Interviewer: The target is acetolactate synthase from Rhodobacterales, possibly only one domain of it.
Target sequence: MRDTLSFSVLAFAGLGLWAQPTLAAELPNLPSGLVPQLLEEFVEVKPDGIFTYARFRFVAPELSDNASLDYEALADDFLVLCEQYALPKLSDQPEPIDRVIISFSDRAIEFGLSDPDAIQFFEQFTLKSGACIWEQF
The starting nanobody, numbered straight along the chain: QVQLVESGGGLVQAGDSLRLSCAASGRTFSIYYLGWFRQAPGKERERVASINWYGSRTDYADSVKGRFTISRDNAKRTLYLQMNTLKPEDTAVYYCAAKDPDARIYWGQGTQVTVSS

The two are predicted to dock like this:
Amino acid sequence: MRDTLSFSVLAFAGLGLWAQPTLAAELPNLPSGLVPQLLEEFVEVKPDGIFTYARFRFVAPELSDNASLDYEALADDFLVLCEQYALPKLSDQPEPIDRVIISFSDRAIEFGLSDPDAIQFFEQFTLKSGACIWEQF
Amino acid sequence: QVQLVESGGGLVQAGDSLRLSCAASGRTFSIYYLGWFRQAPGKERERVASINWYGSRTDYADSVKGRFTISRDNAKRTLYLQMNTLKPEDTAVYYCAAKDPDARIYWGQGTQVTVSS
Repeated sequence: MRDTLSFSVLAFAGLGLWAQPTLAAELPNLPSGLVPQLLEEFVEVKPDGIFTYARFRFVAPELSDNASLDYEALADDFLVLCEQYALPKLSDQPEPIDRVIISFSDRAIEFGLSDPDAIQFFEQFTLKSGACIWEQF
Repeated sequence: QVQLVESGGGLVQAGDSLRLSCAASGRTFSIYYLGWFRQAPGKERERVASINWYGSRTDYADSVKGRFTISRDNAKRTLYLQMNTLKPEDTAVYYCAAKDPDARIYWGQGTQVTVSS
């Protein structure tokens, strides 16, 4: 019943809800135990004229409620996401990727805007021989 | 948005020291990765040093290791580069850079460092 609409794809405009099997890549279990949600992912080709970025932006509201989830607690999560989530998705990417950016925020923030009250963490990697190499800048 | 202003450049002799400063204005300074870059005439801009937003990790180009020290003072919203034992090949325009949580890079206008033999 919930999925009856077969919901016209074009008239999928908000009618009938059915669960399609999710085809979104499953997130790996993170070392910190954090369970983030993917806000968005995209490739940005040389916005600074230098690097092409693959960006993976996550939201985790529990960051605001749990001070023990600080940068040190999340440090290994970034590498796990880069190697087990981002790399597989980027293997078919036609553009060379210079930097992979993994970010967490306690709330959704539009890309390019800042929220001084948000709790945010991020890390960046270069890709070498099928591995993510931590890159400080 | 953040605005970055470098200072402390100038003309010095080989073997001298200089301290570059980068004053940041705008919102929260403490959430930025910070770095110093340089560009010599006819060459690409290269990373000299970087420091994470906690101050716990630093990285240096091989050509400056042991001679240059990056540091940050979040209370003063200032990034520093202590340059010791300067060499003629350190001659360049030095830029400070800040990278926000979306990894967007903001650049200063640069300060000239010239090292004569």
Nobody has made or tested any binder discussed here; the structures and the effects on binding are all computed predictions. The first design combines Y33->M in CDR1, I51->P and N52->Q in CDR2, and K99->P in CDR3. Y33 packs against target F122 and F137. K99 hydrogen-bonds to target Q124 and lies along F137, though close to the like-charged target R99. I51 and N52 have no steady contact. Beneficial, detrimental or neutral?

Designer: Detrimental, by prediction, so the starting design stays the best. The model finds no reliable placement for the new side chains, so their contacts can't be read. One plausible factor is that proline at 99 cannot replace lysine's side-chain hydrogen bond.

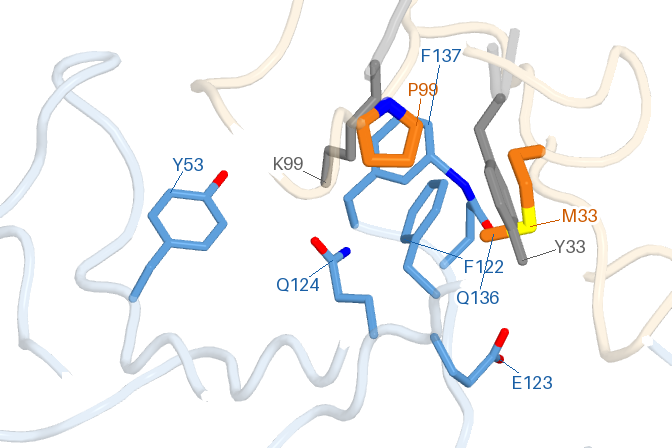
Close-up of Y33->M and K99->P near target F122, Q124 and F137, with the old side chains gray, the new ones orange and the target blue. The close-ups each come from a single predicted structure, whose polar contacts are dashed; only those that persist from model to model count as bonds in the text.

Interviewer: Now two CDR2 mutations, R57->K and T58->I. R57 packs on target W134, and T58 touches nothing steadily. How does the bound state respond?

Designer: It is predicted to be essentially unaltered, and the best design so far is kept. K57 still reaches W134 and adds contact with target Y71, while I58 remains without a steady partner. Lysine keeps the positive charge and much of the length of arginine, which probably explains the small effect.

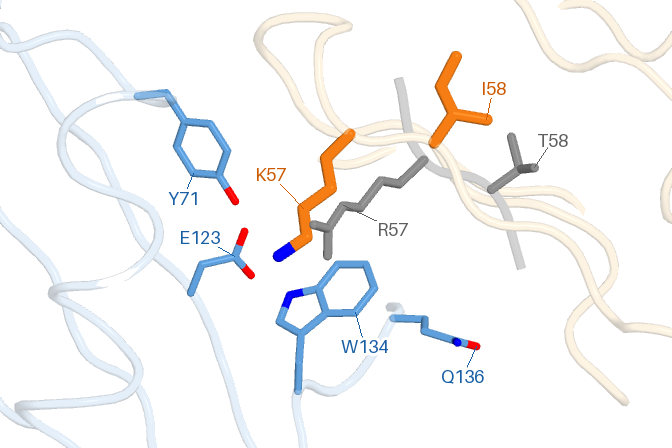
Close-up of R57->K and T58->I, with target Y71, E123, W134 and Q136.

Interviewer: The following design has G35->R in CDR1 and Y54->K in CDR2. G35 only grazes target F137; Y54 packs on target Y71. What's the binding verdict?

Designer: Unfavorable: weaker binding is predicted, and neither mutation is kept. The modelled pose is too uncertain to give new contacts. Swapping Y54 for lysine removes an aromatic ring that faced another ring, a likely cost, but the large charged residue at 35 could matter just as much.

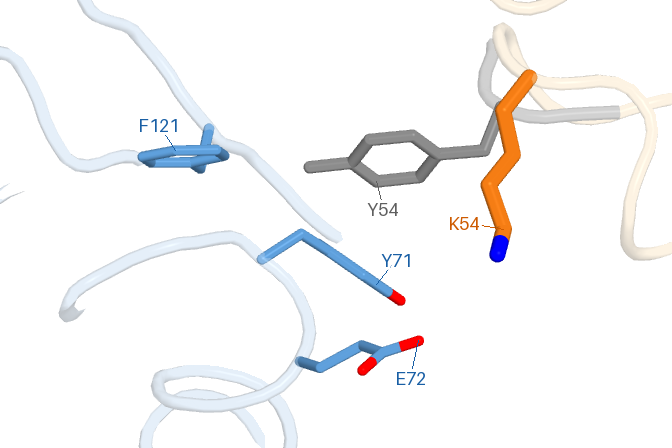
Close-up of Y54->K laid onto the earlier design's pose, near target Y71, E72 and F121.

Interviewer: Two CDR3 mutations next: P101->M and A103->V. P101 packs on target Q120 and F122, and A103 on target I101. Which label fits?

Designer: Beneficial, and by a large predicted margin. Both mutations are carried forward. M101 keeps its old contacts, and its backbone now hydrogen-bonds to target R55. V103 packs on target P47 and Y53 instead of I101. Elsewhere, F29 gains target S114 and P116, while K99 loses its bond to Q124. Larger nonpolar side chains probably suit this surface, though the two gains can't be separated.

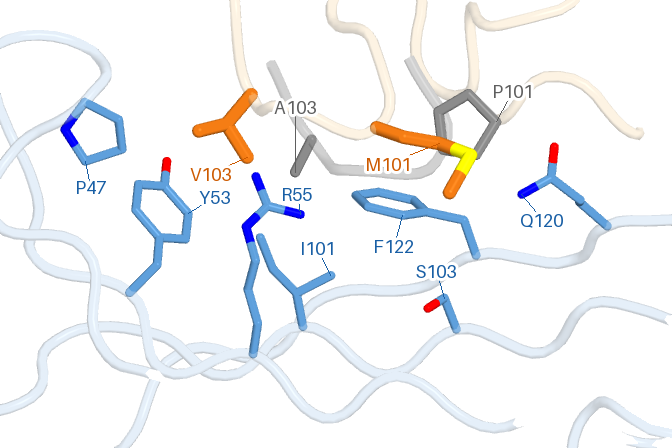
Close-up of P101->M and A103->V, with target P47, Y53, R55, I101, Q120 and F122.

Interviewer: On that background, CDR1 takes F29->H and Y33->D. F29 packs on target S114 and P116. Y33 packs on target F137 and hydrogen-bonds to E123 and to the backbone of E135. How would you characterise the impact?

Designer: The bound state is predicted to be destabilised, so F29 and Y33 stay. H29 keeps P116 and hydrogen-bonds to S114. D33 still packs on F137 and bonds to its backbone, but the link to E123 is gone. Placing a negative charge near acidic E123 is a likely problem, although F29->H may contribute.

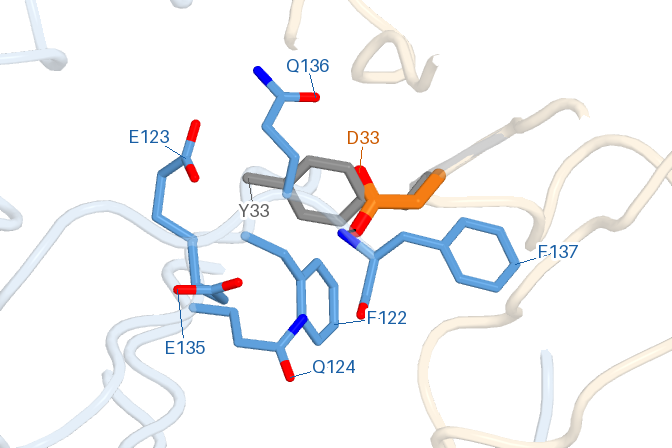
Close-up of Y33->D, with target F122, E123, E135 and F137.

Interviewer: Then Y32->Q in CDR1 with D102->F in CDR3. Y32 packs on target F122; D102 makes only slight contact with target R55, F111 and G112. Verdict?

Designer: Favorable: much stronger binding is predicted, and both mutations join the best design so far. Q32 still packs on F122, while F102 now packs firmly on F111 and G112. S50 also shifts its hydrogen bond from the backbone of target Q136 to its side chain. An aromatic ring beside F111 probably suits the site better than a charged acid, but the pair was changed together.

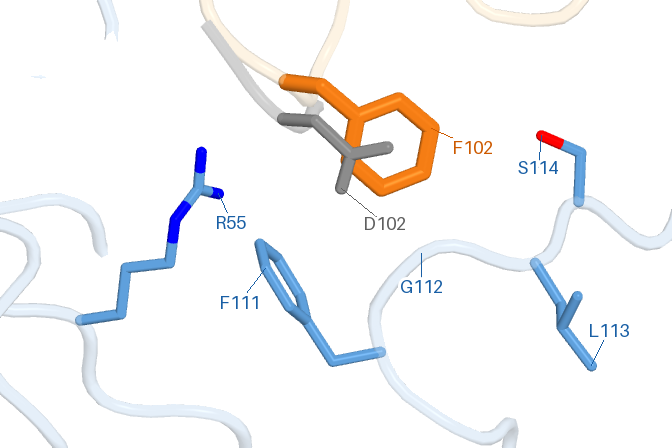
Close-up of D102->F, with target R55, F111, G112, L113 and S114.

Interviewer: What about F102->L in CDR3, together with D59->S in CDR2? F102 packs on target F111 and G112, and D59 only brushes target Q136. Beneficial, detrimental or neutral?

Designer: Detrimental, with a large predicted loss; the best design so far is unchanged. L102 touches the same two residues, and S59 packs on Q136. Y33 loses its packing on E123. Leucine lacks the aromatic ring of phenylalanine, which may matter, but the contacts alone don't explain so big a drop.

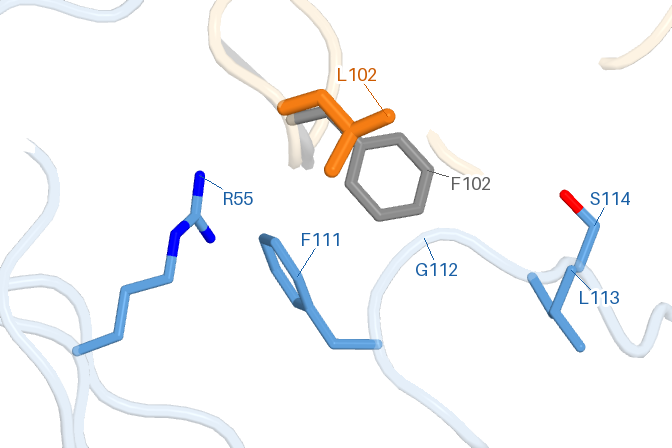
Close-up of F102->L, with target R55, F111, G112, L113 and S114.

Interviewer: A broader design: F29->M in CDR1, S50->F and Y54->R in CDR2, and F102->N in CDR3. F29 packs on target S114 and P116, S50 bonds to Q136 and packs on F137, Y54 packs on Y71 and F121, and F102 on F111 and G112. How does the bound state fare?

Designer: It is predicted to be strongly destabilised, and none of the four is kept. The new side chains have no trustworthy modelled position. Polar asparagine is probably a poor substitute for phenylalanine beside F111, but the blame can't be divided among four mutations.

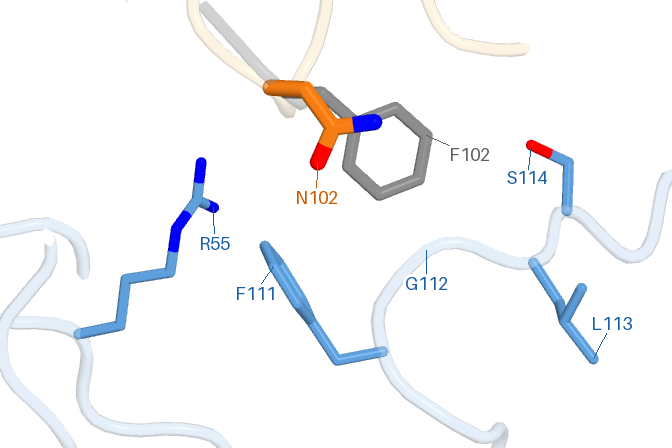
Close-up of F102->N laid onto the earlier design's pose, with target F111, G112 and L113.

Interviewer: Next, R27->K, Q32->S and Y33->V in CDR1, plus D59->Y in CDR2. R27 grazes target S114, Q32 packs on F122, and D59 grazes Q136. Y33 packs on F122, E123, Q124, Q136 and F137, with hydrogen bonds to E123 and the backbone of Q124. What's the verdict?

Designer: Unfavorable: far weaker binding is predicted, so all four are dropped. V33 keeps only Q136 and F137, S32 still reaches F122, and K27 and Y59 have no steady contact. Valine has neither tyrosine's ring nor its hydroxyl, so the lost contacts at 33 are a likely part of the cost.

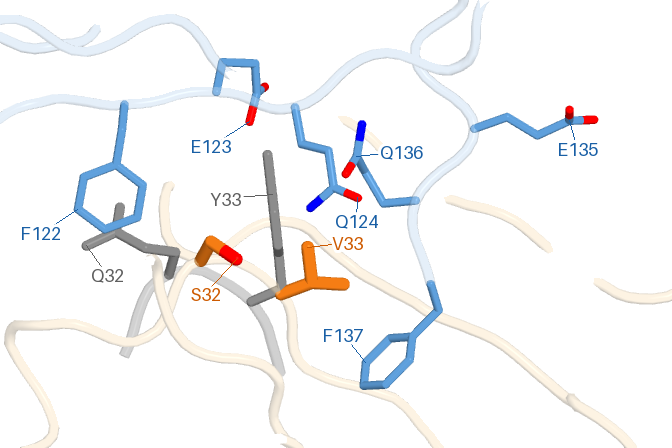
Close-up of Q32->S and Y33->V, with target F122, E123, Q124, Q136 and F137.

Interviewer: Consider N52->G in CDR2 and A98->I in CDR3. N52 hydrogen-bonds to target E123; A98 barely reaches target F137. Which label?

Designer: Detrimental, again by a large predicted margin, and the best design so far stands. G52 makes no steady contact, and I98 reaches F137 no better than alanine did. Y54 also loses Y71, and K99 loses a hydrogen bond to target Y53. Glycine has no side chain to bond with E123, a likely contributor, though A98->I isn't ruled out.

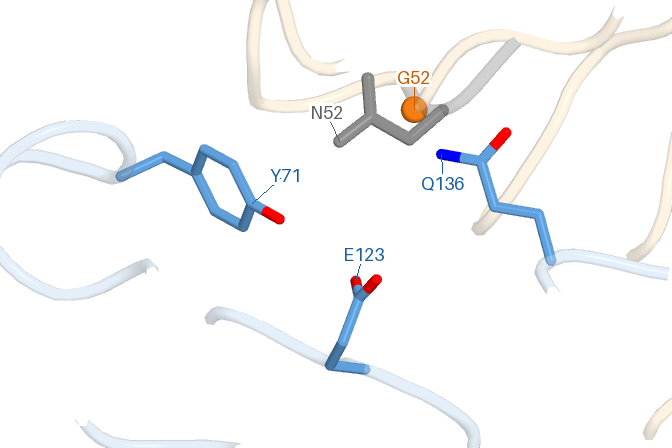
Close-up of N52->G, with target Y71, E123 and Q136.

Interviewer: Now W53->K, S56->V and D59->W in CDR2, with R104->K in CDR3. W53 and R104 have no steady contact, S56 grazes target Y71, and D59 grazes Q136. How is the bound state affected?

Designer: It is predicted to be stabilised, a plain gain, and all four mutations are carried forward. V56 now packs on Y71; W59 still only grazes Q136, and K53 and K104 touch nothing steadily. Elsewhere, R47 forms a salt bridge with target E135 and R57 hydrogen-bonds to Y71. Nonpolar V56 against Y71 is a reasonable partial explanation, but the four aren't separated.

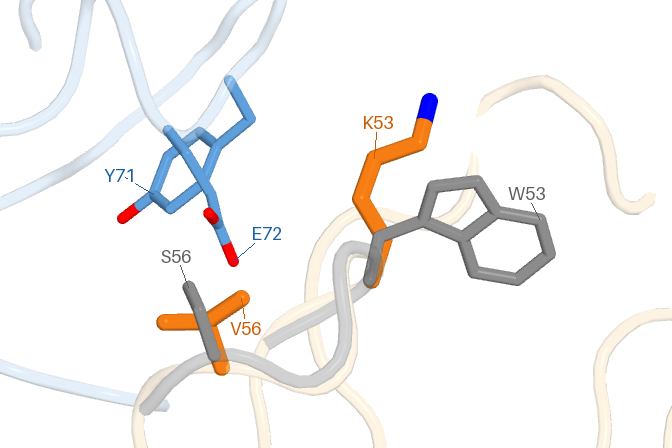
Close-up of W53->K and S56->V, with target Y71 and E72.

Interviewer: On the updated design: Y33->P in CDR1, with S50->K, N52->D and R57->Y in CDR2. Y33 has its wide contacts around F122 and F137 and its bond to E123. S50 bonds to the backbone of Q136, N52 to Y71 and E123, and R57 to Y71 while packing on W134 and Q136. Verdict?

Designer: Unfavorable: much weaker binding is predicted, and the four are rejected. No dependable pose emerges to show what replaces those contacts. Aspartate at 52 would bring negative charge toward E123, one likely difficulty among several possible ones.

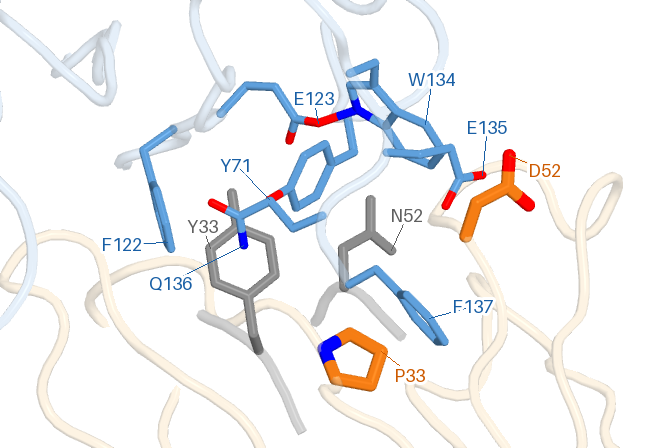
Close-up of Y33->P and N52->D, with target Y71, F122, E123, Q136 and F137.

Interviewer: And F29->V and Y33->V in CDR1, Y54->G in CDR2 and F102->L in CDR3? F29 packs on target S114 and P116, Y33 is as before, and F102 packs on F111 and G112. Y54 packs on Y71 and F121 and bonds to the backbone of F122. Beneficial, detrimental or neutral?

Designer: Detrimental, with a large predicted loss, so the best design so far remains. V29 barely touches S114, V33 keeps only F137, and G54 just grazes Y71. L102 holds its two contacts. All four mutations remove an aromatic ring, which probably strips away much of the packing, but their shares are unknown.

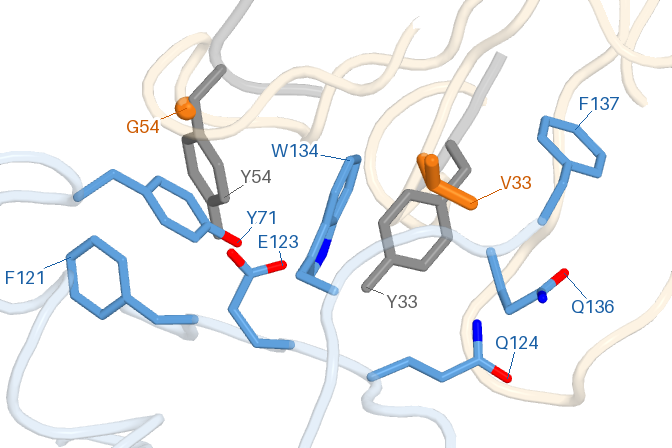
Close-up of Y33->V and Y54->G, with target Y71, F121, E123, Q124 and F137.

Interviewer: G35->P in CDR1 and A97->G in CDR3 come next. G35 grazes target F137, while A97 packs on it. What happens to the bound state?

Designer: The prediction is strong destabilisation, and neither mutation is kept. P35 now packs on F137, but G97 loses it. N52 also loses its bond to E123, and Y54 its bond to the backbone of F122. Removing alanine's small side chain may cost useful packing, though proline's effect can't be separated.

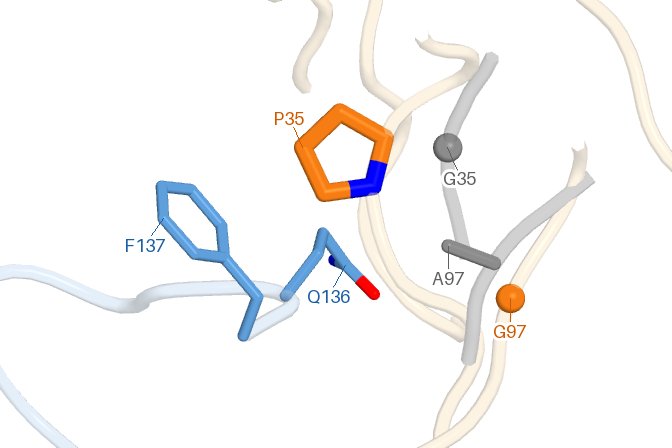
Close-up of G35->P and A97->G, with the old binder laid onto the new pose near target Q136 and F137.

Interviewer: What's the verdict on G35->I in CDR1 with R57->Y in CDR2? G35 still grazes target F137; R57 hydrogen-bonds to Y71 and packs on W134 and Q136.

Designer: Unfavorable: far weaker binding is predicted, and both are discarded. I35 packs on F137, and Y57 packs on Y71 and W134 but loses the hydrogen bond and Q136. Y33 loses F122, and A97 loses F137. Losing arginine's positive charge and polar contact is a plausible factor, alongside the added bulk at 35.

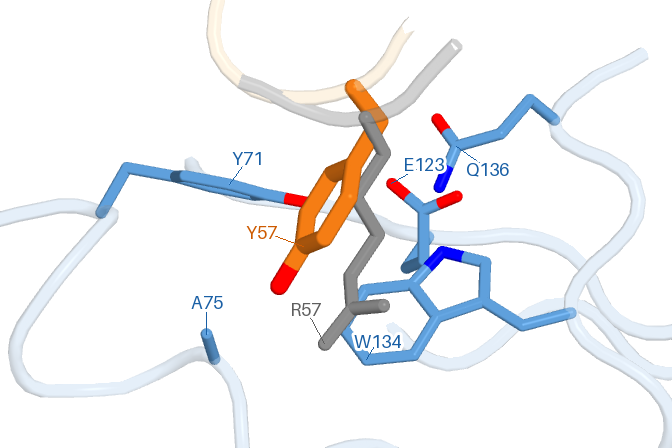
Close-up of R57->Y, with target Y71, E123, W134 and Q136.

Interviewer: So which design is the overall best?

Designer: The one carrying Y32->Q, W53->K, S56->V, D59->W, P101->M, D102->F, A103->V and R104->K. It is predicted to bind far better than the start.
Final sequence: QVQLVESGGGLVQAGDSLRLSCAASGRTFSIQYLGWFRQAPGKERERVASINKYGVRTWYADSVKGRFTISRDNAKRTLYLQMNTLKPEDTAVYYCAAKDMFVKIYWGQGTQVTVSS

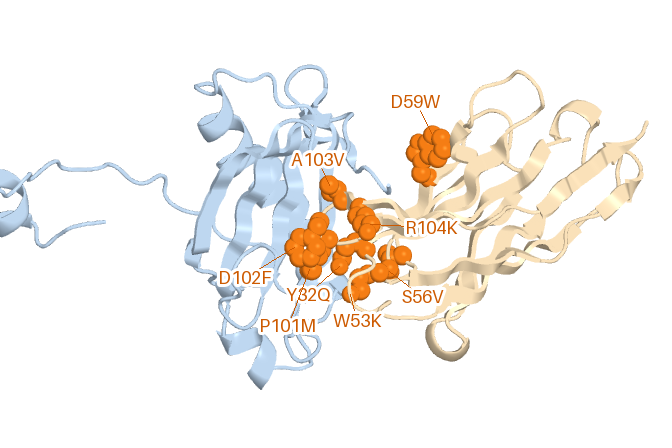
The whole complex, target pale blue and binder pale orange, with the side chains that differ from the start as orange spheres.

Interviewer: What does this target want from a binder?

Designer: The predictions favor aromatic and nonpolar side chains over its greasy patches, with polar groups placed between them. In CDR3, that means phenylalanine at 102 against F111, methionine at 101 against F122, and valine at 103 against P47 and Y53. In CDR1, keep F29 by P116 and Y33, which combines ring packing with a hydrogen bond to E123. In CDR2, keep Y54 and V56 near Y71, N52 for its bonds to Y71 and E123, and small, polar S50 by Q136. A positive residue looks best at 57: lysine was neutral in the starting design, while both designs with tyrosine there fared far worse.

Interviewer: And what should be avoided?

Designer: Acids at 33 or 52, close to E123; loss of the ring at 33, 54 or 102; and anything larger than glycine at 35. A97 also seems worth keeping. Most of these mutations were made in groups, so each is a lean, not proof. Contact alone isn't enough either: leucine at 102 touches the same residues as phenylalanine, yet both designs containing it are predicted to be far weaker.